The starting design was a 71-residue helical minibinder set against a PROP1-like PPR domain-containing protein from Stephania. The target sequence shown may be just one domain of that protein.

Target: MELNNHTKEITEKNKKKKKTLTLEAQLMYDLGTCSKSNDLSRALSLYDDAISRNLRLNHNHFNTLLYICSNSLTSAPNSTKTSTIDKGFGIFDRMIAQGINPTEAAITAVARLAAAKGTATWRSNW

Starting binder: DLKEALKKLKKALKNDDMVEIIRQLRKIISLTYESPEFKDLFERFQKIASNPDANIKDLKEIAKEFVDVLD

Predicted structure:
Amino acid sequence: MELNNHTKEITEKNKKKKKTLTLEAQLMYDLGTCSKSNDLSRALSLYDDAISRNLRLNHNHFNTLLYICSNSLTSAPNSTKTSTIDKGFGIFDRMIAQGINPTEAAITAVARLAAAKGTATWRSNW
Amino acid sequence: DLKEALKKLKKALKNDDMVEIIRQLRKIISLTYESPEFKDLFERFQKIASNPDANIKDLKEIAKEFVDVLD
């Protein structure tokens, strides 16, 4: 009886660990789909949901999110560009806060966001 | 404030700290984006950042230009 209870407790801990890894892999798959379809709205919803679930994002999650944010600036309406830029900054800040060193691609993606912020007001008035 | 951001940007350039360089460029732009006298600088930054061949060296060079123009 006591041995069976210990085995059951270990099995439940392993189920929780496996569920977390599955959520990370599913998020990576879904973000990849968003990247292919340039679906910023869904990518940001997936990010917000993952954060609300306390899911720890990895390097690939952050890089894909930053790529989608920066790539969507050329097609975004001016009314949503500022919110997209600020959300992308927040994603980058979380990446740094988690101790994940950004790649050159992540840095250039954030640079595109910063540059777009500097020109956003001028373009909306032209 | 802008003086502090420029001081931190100069230090980040000295230390080759790209994360801090980007953070201070974000801050400087947020403080100056409504100032038309910096329009040419911001457009030059946009052109460099949007180039698909852009690299870390190009980003450091434009950051130095921000220091030169704004300091």

All structures and effects on binding described here were computed, and none was measured.

The binder rested its second, third and fourth helices on a mostly helical site. From helix 2, M18, V19 and I22 covered a hydrophobic patch formed by the target's F92, I96, P102, I107, V110 and A111. Binder R26 lay against target F89 and made a salt bridge with D93. From helix 3, F42, F45, Q46 and A49 followed the alanine-rich target stretch between A111 and T119. Helix 4 placed I56 against the target's E104 and I107, and L59 against T108 and A111.

## Variant 1: E43S + A49W

With E43S + A49W in place, predicted binding was about the same as for the running best, which was the starting design. Binder A49 had touched target A111 and R112, with a hydrogen bond from its backbone to R112. Tryptophan kept these and spread onto T108 and A115, while serine at 43 gave up a faint contact with target T119.

Elsewhere, binder V19, I22 and F45 lost their contacts with F92, I107 and A111, respectively. Those losses may have offset what the large ring added. Neither edit was kept.

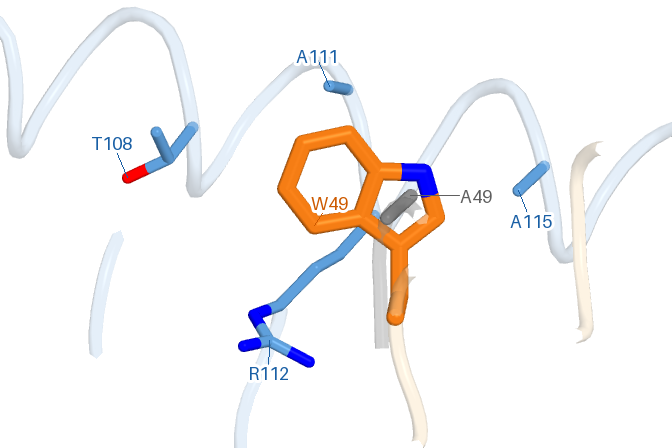
A49W beside target T108, A111, R112 and A115, with the old side chain in gray, the new one in orange and target residues in blue. The close-ups each come from a single predicted structure, whose polar contacts are dashed; a bond that most other predictions lack is treated as absent in the text.

## Variant 2: I29F + I56L

Once I29F + I56L was introduced, the predicted interaction weakened sharply. Binder I29 had sat against target A114 and K117, and I56 against E104 and I107, but the variant could not be placed reliably enough to read new contacts. A phenyl ring may be too bulky at 29, and leucine branches differently from isoleucine at 56. Either could have been responsible, and both were dropped.

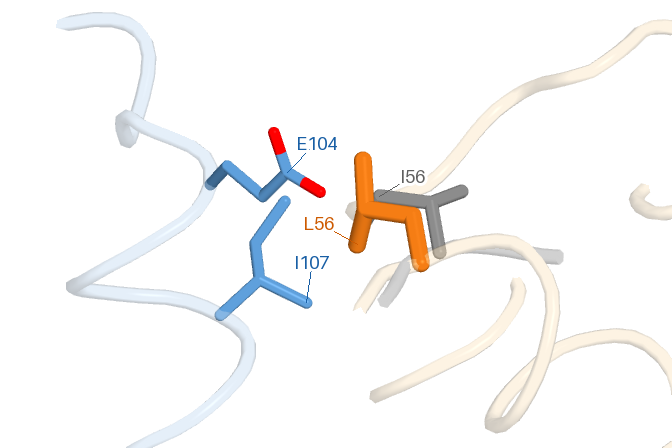
I56L shown with target E104 and I107.

## Variant 3: I22M + E34M

For I22M + E34M, the model expected binding to fall. Methionine at binder position 22 met the same target residues as isoleucine had: I107, V110 and A111. At 34, methionine reached target T121, where glutamate had made no lasting contact.

The contacts do not explain the decline. One possibility is that a long, flexible side chain suits the hydrophobic patch less well than a compact, branched one. The running best stayed as it was.

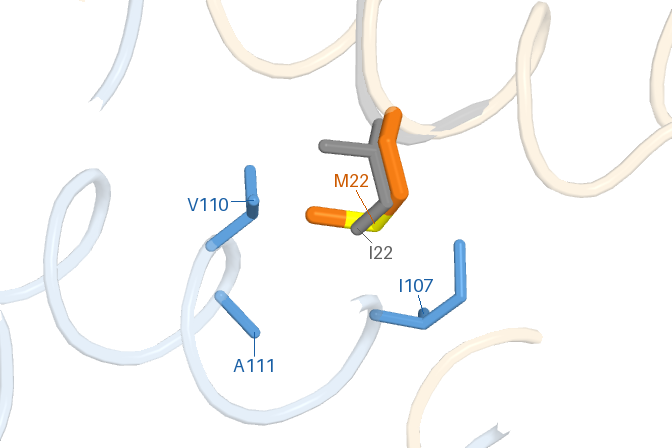
I22M shown with target I107, V110 and A111.

## Variant 4: Q46A + N51Y + I56L + L59D

With Q46A + N51Y + I56L + L59D in place, predicted binding was much weaker than for the running best. Alanine at binder position 46 lost glutamine's hydrogen bond to the backbone of target A116 and only grazed A115 and T119. Y51 gained a backbone hydrogen bond to target R112, and L56 kept the contacts with E104 and I107.

Binder L59 had covered target T108 and A111, whereas aspartate hardly reached them. A charge beside this largely nonpolar surface is a plausible cause of the drop, although it was not tested alone. All four edits were discarded.

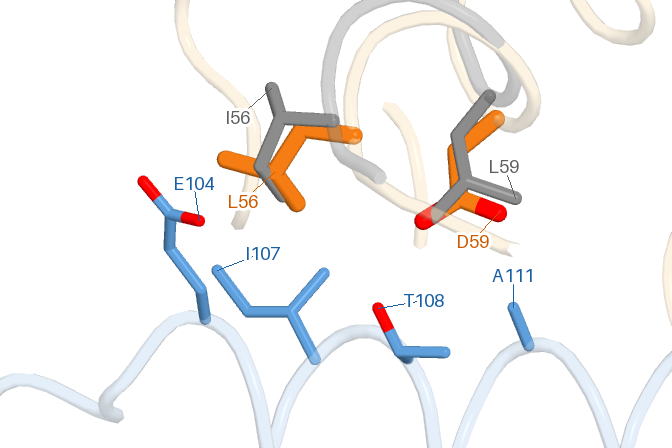
I56L and L59D shown with target E104, I107, T108 and A111.

## Variant 5: F42L + I56T

Once F42L + I56T was introduced, the predicted interaction strengthened. Threonine at binder position 56 stayed against target E104 and I107 and added hydrogen bonds to E104 through both its side chain and its backbone. Threonine branches like isoleucine but carries a hydroxyl, which could suit a spot between a carboxylate and a hydrocarbon side chain.

At 42, phenylalanine had rested on target G118, while leucine only brushed G118, T119 and W122. Binder Y33 picked up contact with G118. The new hydrogen bonds are an attractive explanation, but the edits came as a pair, and both were carried forward.

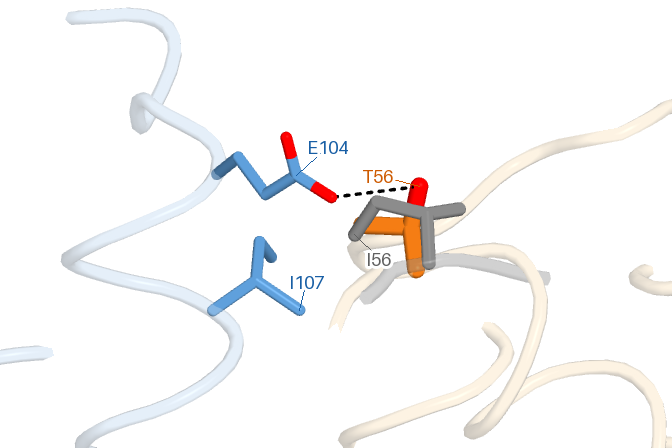
I56T shown with target E104 and I107.

## Variant 6: I22Y + R26M + Y33H + E34F

For I22Y + R26M + Y33H + E34F, the model expected binding to fall steeply. It found no dependable placement for the binder, so only the old contacts offer clues. Tyrosine may have crowded the space that binder I22 filled against target I107, V110 and A111. Methionine could not reproduce the salt bridge from R26 to target D93, and the loop edits altered residues near G118 and T121. None was retained.

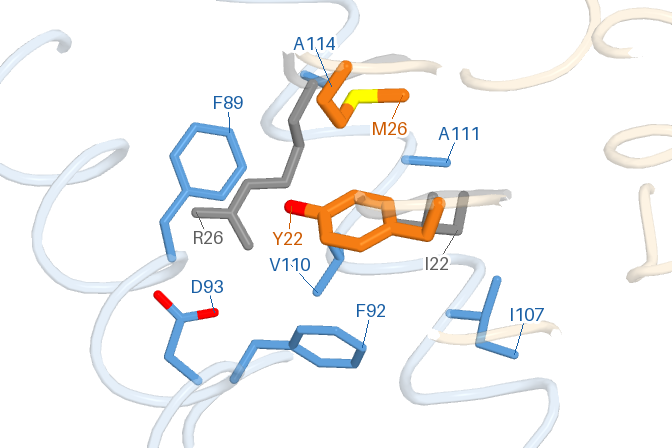
I22Y and R26M shown with target residues including F89, D93, I107, V110 and A111.

## Variant 7: I29V + K39R

With I29V + K39R in place, predicted binding was stronger than for the running best. In that design, binder I29 leaned on target A114, and the shorter valine met K117 instead. Arginine at 39 lay against target W122, as lysine had. Binder L42 also settled against W122 and V19 made contact with F92, although F45 lost A111.

A smaller residue at 29 may have let the helices seat more comfortably, and arginine's flat, charged end generally pairs well with an aromatic ring. Their contributions could not be separated. This variant became the running best.

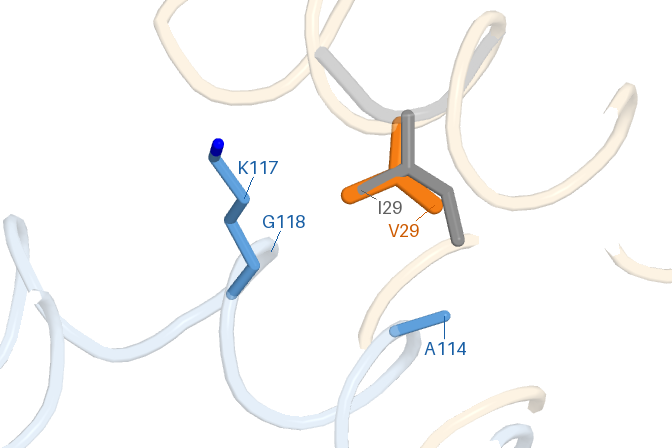
I29V shown with target A114, K117 and G118.

## Variant 8: I22V + R23Y + Y33E + A54F

Once I22V + R23Y + Y33E + A54F was introduced, the modelled interaction strengthened. Binder R23 had only skimmed target D93 and I96, but tyrosine laid its ring against F92 and hydrogen-bonded to D93. Glutamate at 33 traded tyrosine's contacts with target G118 and W122 for a salt bridge to K117. Phenylalanine at 54 covered target T108, A111 and R112, where alanine had scarcely reached T108.

Valine at 22 kept target I107 and V110 but let go of A111. Binder N51 gained a backbone hydrogen bond to R112, while Q46, A49 and L59 gave up some packing. The likely benefit lay in filling underused positions and pairing opposite charges, though no single edit can take the credit. All four were carried forward.

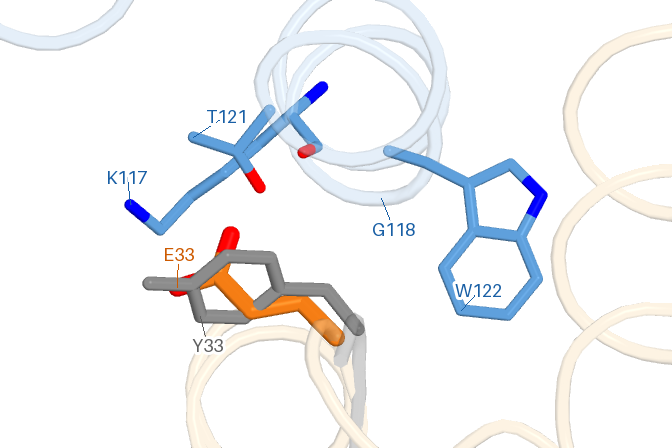
Y33E shown with target K117, G118, T121 and W122.

## Variant 9: K8R + N55S

For K8R + N55S, the model expected binding to hold. Binder position 8, on helix 1, made no sustained contact with the target as either lysine or arginine. Asparagine at 55 had grazed target T108, and serine grazed E104 and T108. These mild changes away from the main contact surface apparently mattered little, and they were not kept.

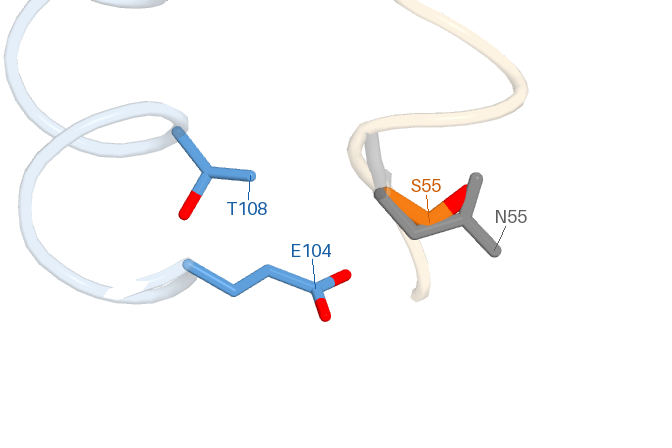
N55S shown with target E104 and T108.

## Variant 10: V22K + Y23K + V29L + P36V

With V22K + Y23K + V29L + P36V in place, predicted binding was far weaker than for the running best. The model could not settle on a trustworthy arrangement of the complex. Lysine at binder position 22 would bring a charge to target I107 and V110, and lysine at 23 removed the ring that had met F92. Leucine added bulk beside target K117, while P36 had made no stable contact.

Burying a charge in the hydrophobic patch seems a likely problem, but it was only one of several. The variant was set aside.

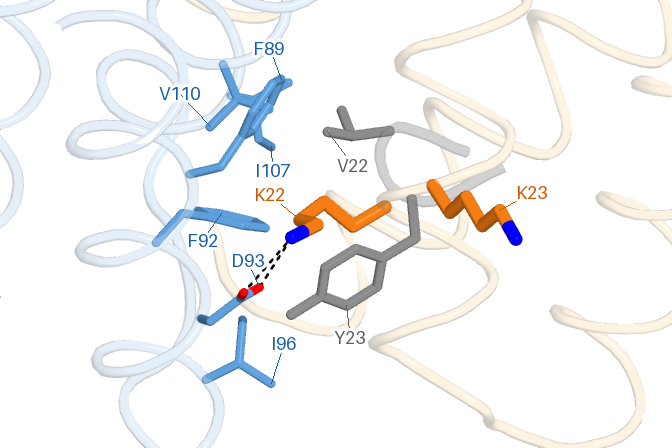
V22K and Y23K shown with target residues including F92, D93, I107 and V110.

## Variant 11: M18A + V19L

Once M18A + V19L was introduced, the predicted interaction remained essentially unaltered. Alanine at binder position 18 still touched target I107, and leucine at 19 covered F92, I96 and P102 just as valine had. Among several shifts elsewhere, binder V22 regained target A111 and Y23 lost its hydrogen bond to D93. This end of helix 2 seemed to tolerate some variation in nonpolar size. The running best was unchanged.

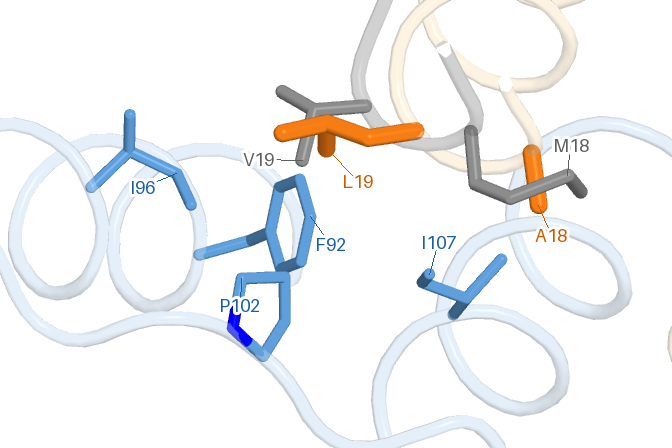
V19L and M18A shown with target F92, I96, P102 and I107.

## Variant 12: R26G + A49W

For R26G + A49W, the model expected binding to fall. Glycine removed the side chain through which binder R26 had met target F89 and paired with D93. The binder shifted on the target, and W49 lay against L73, R112, A116 and W126, without the backbone hydrogen bond that A49 had made to R112. Binder Q46 lost its hold on A116 and T119.

A49W had been tolerated in variant 1, which casts suspicion on glycine, a residue that also tends to destabilize helices. However, the surrounding binder had changed since then, so tryptophan could have contributed. Neither edit was kept.

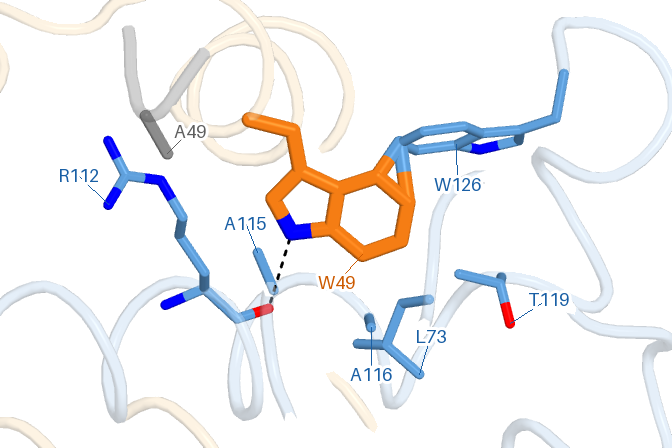
A49W, with the old binder laid onto the new pose, shown with target residues including L73, R112, A116 and W126.

## Variant 13: F45Y + N51W

With F45Y + N51W in place, predicted binding was about the same as for the running best. Tyrosine at binder position 45 preserved phenylalanine's contacts with target A114 and A115 and added a hydrogen bond to the backbone of A111. Tryptophan at 51 kept the hydrogen bond to target R112, which used the binder's backbone and so needed no particular side chain.

A new hydrogen bond can do little more than repay the cost of taking a hydroxyl out of water, as may have happened here. The edits were not adopted.

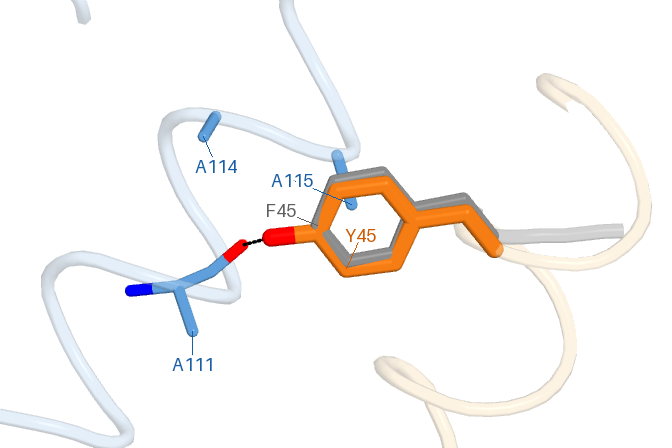
F45Y shown with target A111, A114 and A115.

## Variant 14: L42I + F54Y

Once L42I + F54Y was introduced, the predicted interaction weakened. Isoleucine at binder position 42 kept target G118 and added W122. Tyrosine at 54 hydrogen-bonded to the backbone of target T108 and R112, but of phenylalanine's packing against T108, A111 and R112, only T108 remained. Binder Q46 and N51 lost their hydrogen bonds, and V29 lost contact with target K117.

Accommodating the hydroxyl may have disturbed the ring and its neighbours, although an effect of L42I cannot be excluded. Both edits were dropped.

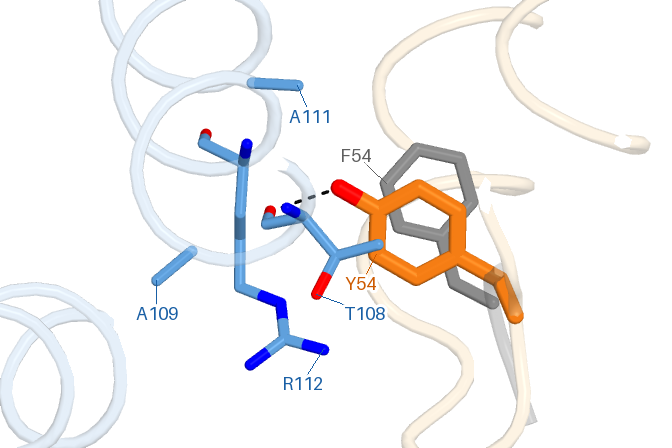
F54Y shown with target T108, A109, A111 and R112.

## Variant 15: M18V + V19W + L42T + Q46Y

For M18V + V19W + L42T + Q46Y, the model expected binding to fall a long way. Binder V18 and T42 kept their predecessors' contacts with target I107 and G118. Tryptophan at 19 reached I96, P102 and I107 but lost F92. Tyrosine at 46 spread across target A115, A116, T119 and R123, without glutamine's hydrogen bond.

Binder Y23, T56 and L59 also lost contacts, but the same losses had cost nothing evident in variant 11. The contacts therefore explain the large drop poorly, though the two bulky rings may have hindered a close fit. Nothing was carried forward.

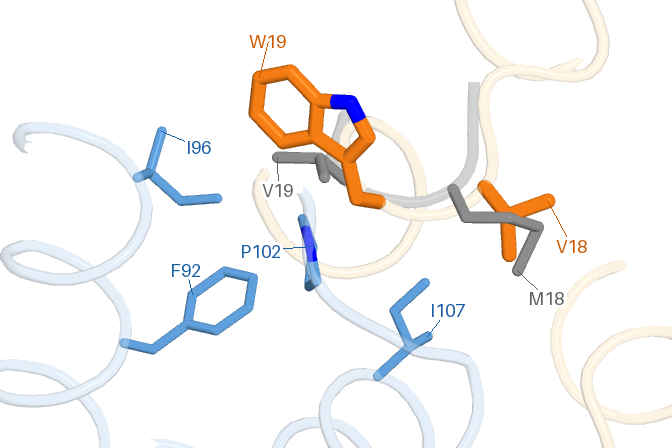
V19W and M18V shown with target F92, I96, P102 and I107.

## Variant 16: V19L + Q46A + N51S + D71S

With V19L + Q46A + N51S + D71S in place, predicted binding roughly matched that of the running best. Binder L19 touched target F92 and I96 but no longer P102. S51 preserved the backbone hydrogen bond to R112, and position 71 remained clear of the interface.

Alanine at 46 rested on target A115, giving up T119 and the hydrogen bond to A116. That bond thus appeared dispensable here, which also makes Q46A a less likely cause of the drop in variant 4. The running best stood.

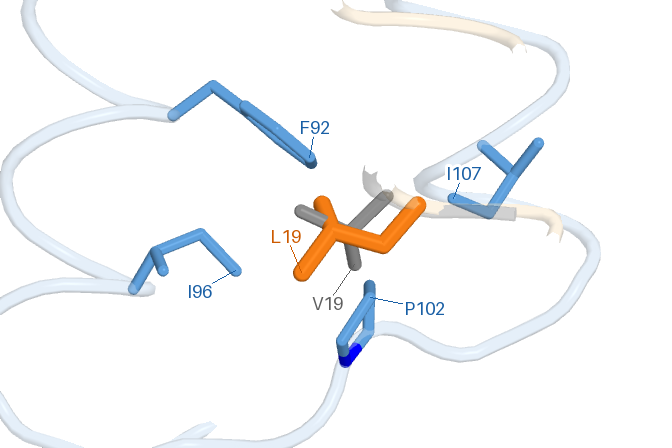
V19L shown with target F92, I96, P102 and I107.

## Variant 17: V29A + E43L

Once V29A + E43L was introduced, the modelled interaction stayed about level. Binder V29 had leaned on target K117, whereas alanine only brushed A114, K117 and G118. Leucine at 43 made a firmer contact with target W122 than glutamate had. Binder V22 and Y23 reached target F89, while V22 lost I107 and R26 lost its salt bridge to D93.

Gains and losses may have balanced, and neither that salt bridge nor close contact at 29 seemed essential. The edits were not kept.

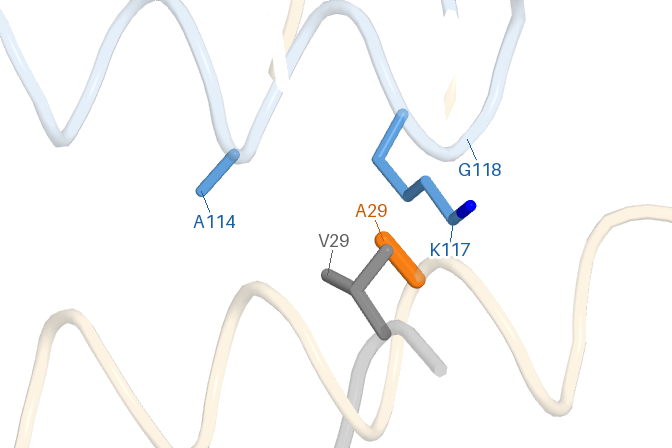
V29A shown with target A114, K117 and G118.

## The final design

The best design overall was variant 8, which carried I22V + R23Y + I29V + Y33E + K39R + F42L + A54F + I56T. Its predicted binding was far stronger than that of the starting design, and its interface was modelled with confidence.

Final binder: DLKEALKKLKKALKNDDMVEIVYQLRKIVSLTEESPEFRDLLERFQKIASNPDFNTKDLKEIAKEFVDVLD

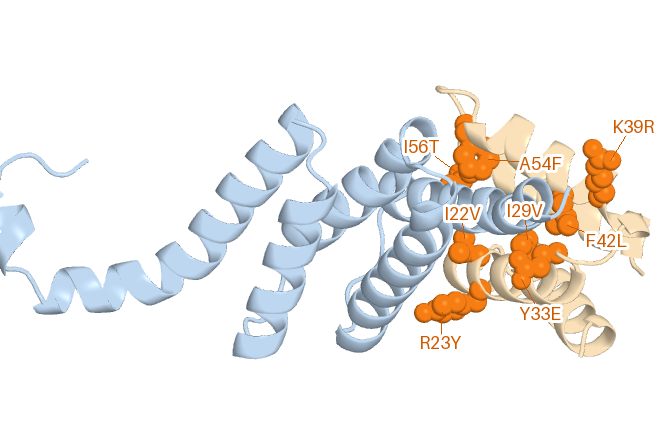
The whole final complex, with the target in pale blue, the binder in pale orange and side chains that differ from the start as orange spheres.

## What this target wants

The predictions favored compact, nonpolar side chains at binder positions 18, 19 and 22, over the target patch around F92, I96, I107 and V110. Beside these, they favored Y23 and R26 facing target F92, F89 and D93. Near target K117, the preferred combination was a small residue at 29 and glutamate at 33, with R39 against W122 and L42 against G118.

Along the target's T108 to A115 stretch, the favored design placed an aromatic ring at binder position 45, phenylalanine at 54 and leucine at 59, with threonine at 56 beside E104 and I107. Binder positions 46 and 51 were more permissive. Because edits always came in groups, these preferences are inferences.

The predictions argued against charges at binder positions 22 and 59, large rings at 19 and 22, and glycine at 26. Variants with phenylalanine or leucine at 29, leucine at 56 or tyrosine at 54 also fared worse. Extra bulk or an extra hydrogen bond did not reliably improve predicted binding, and seemed most useful where it filled a gap or met a matching polar group.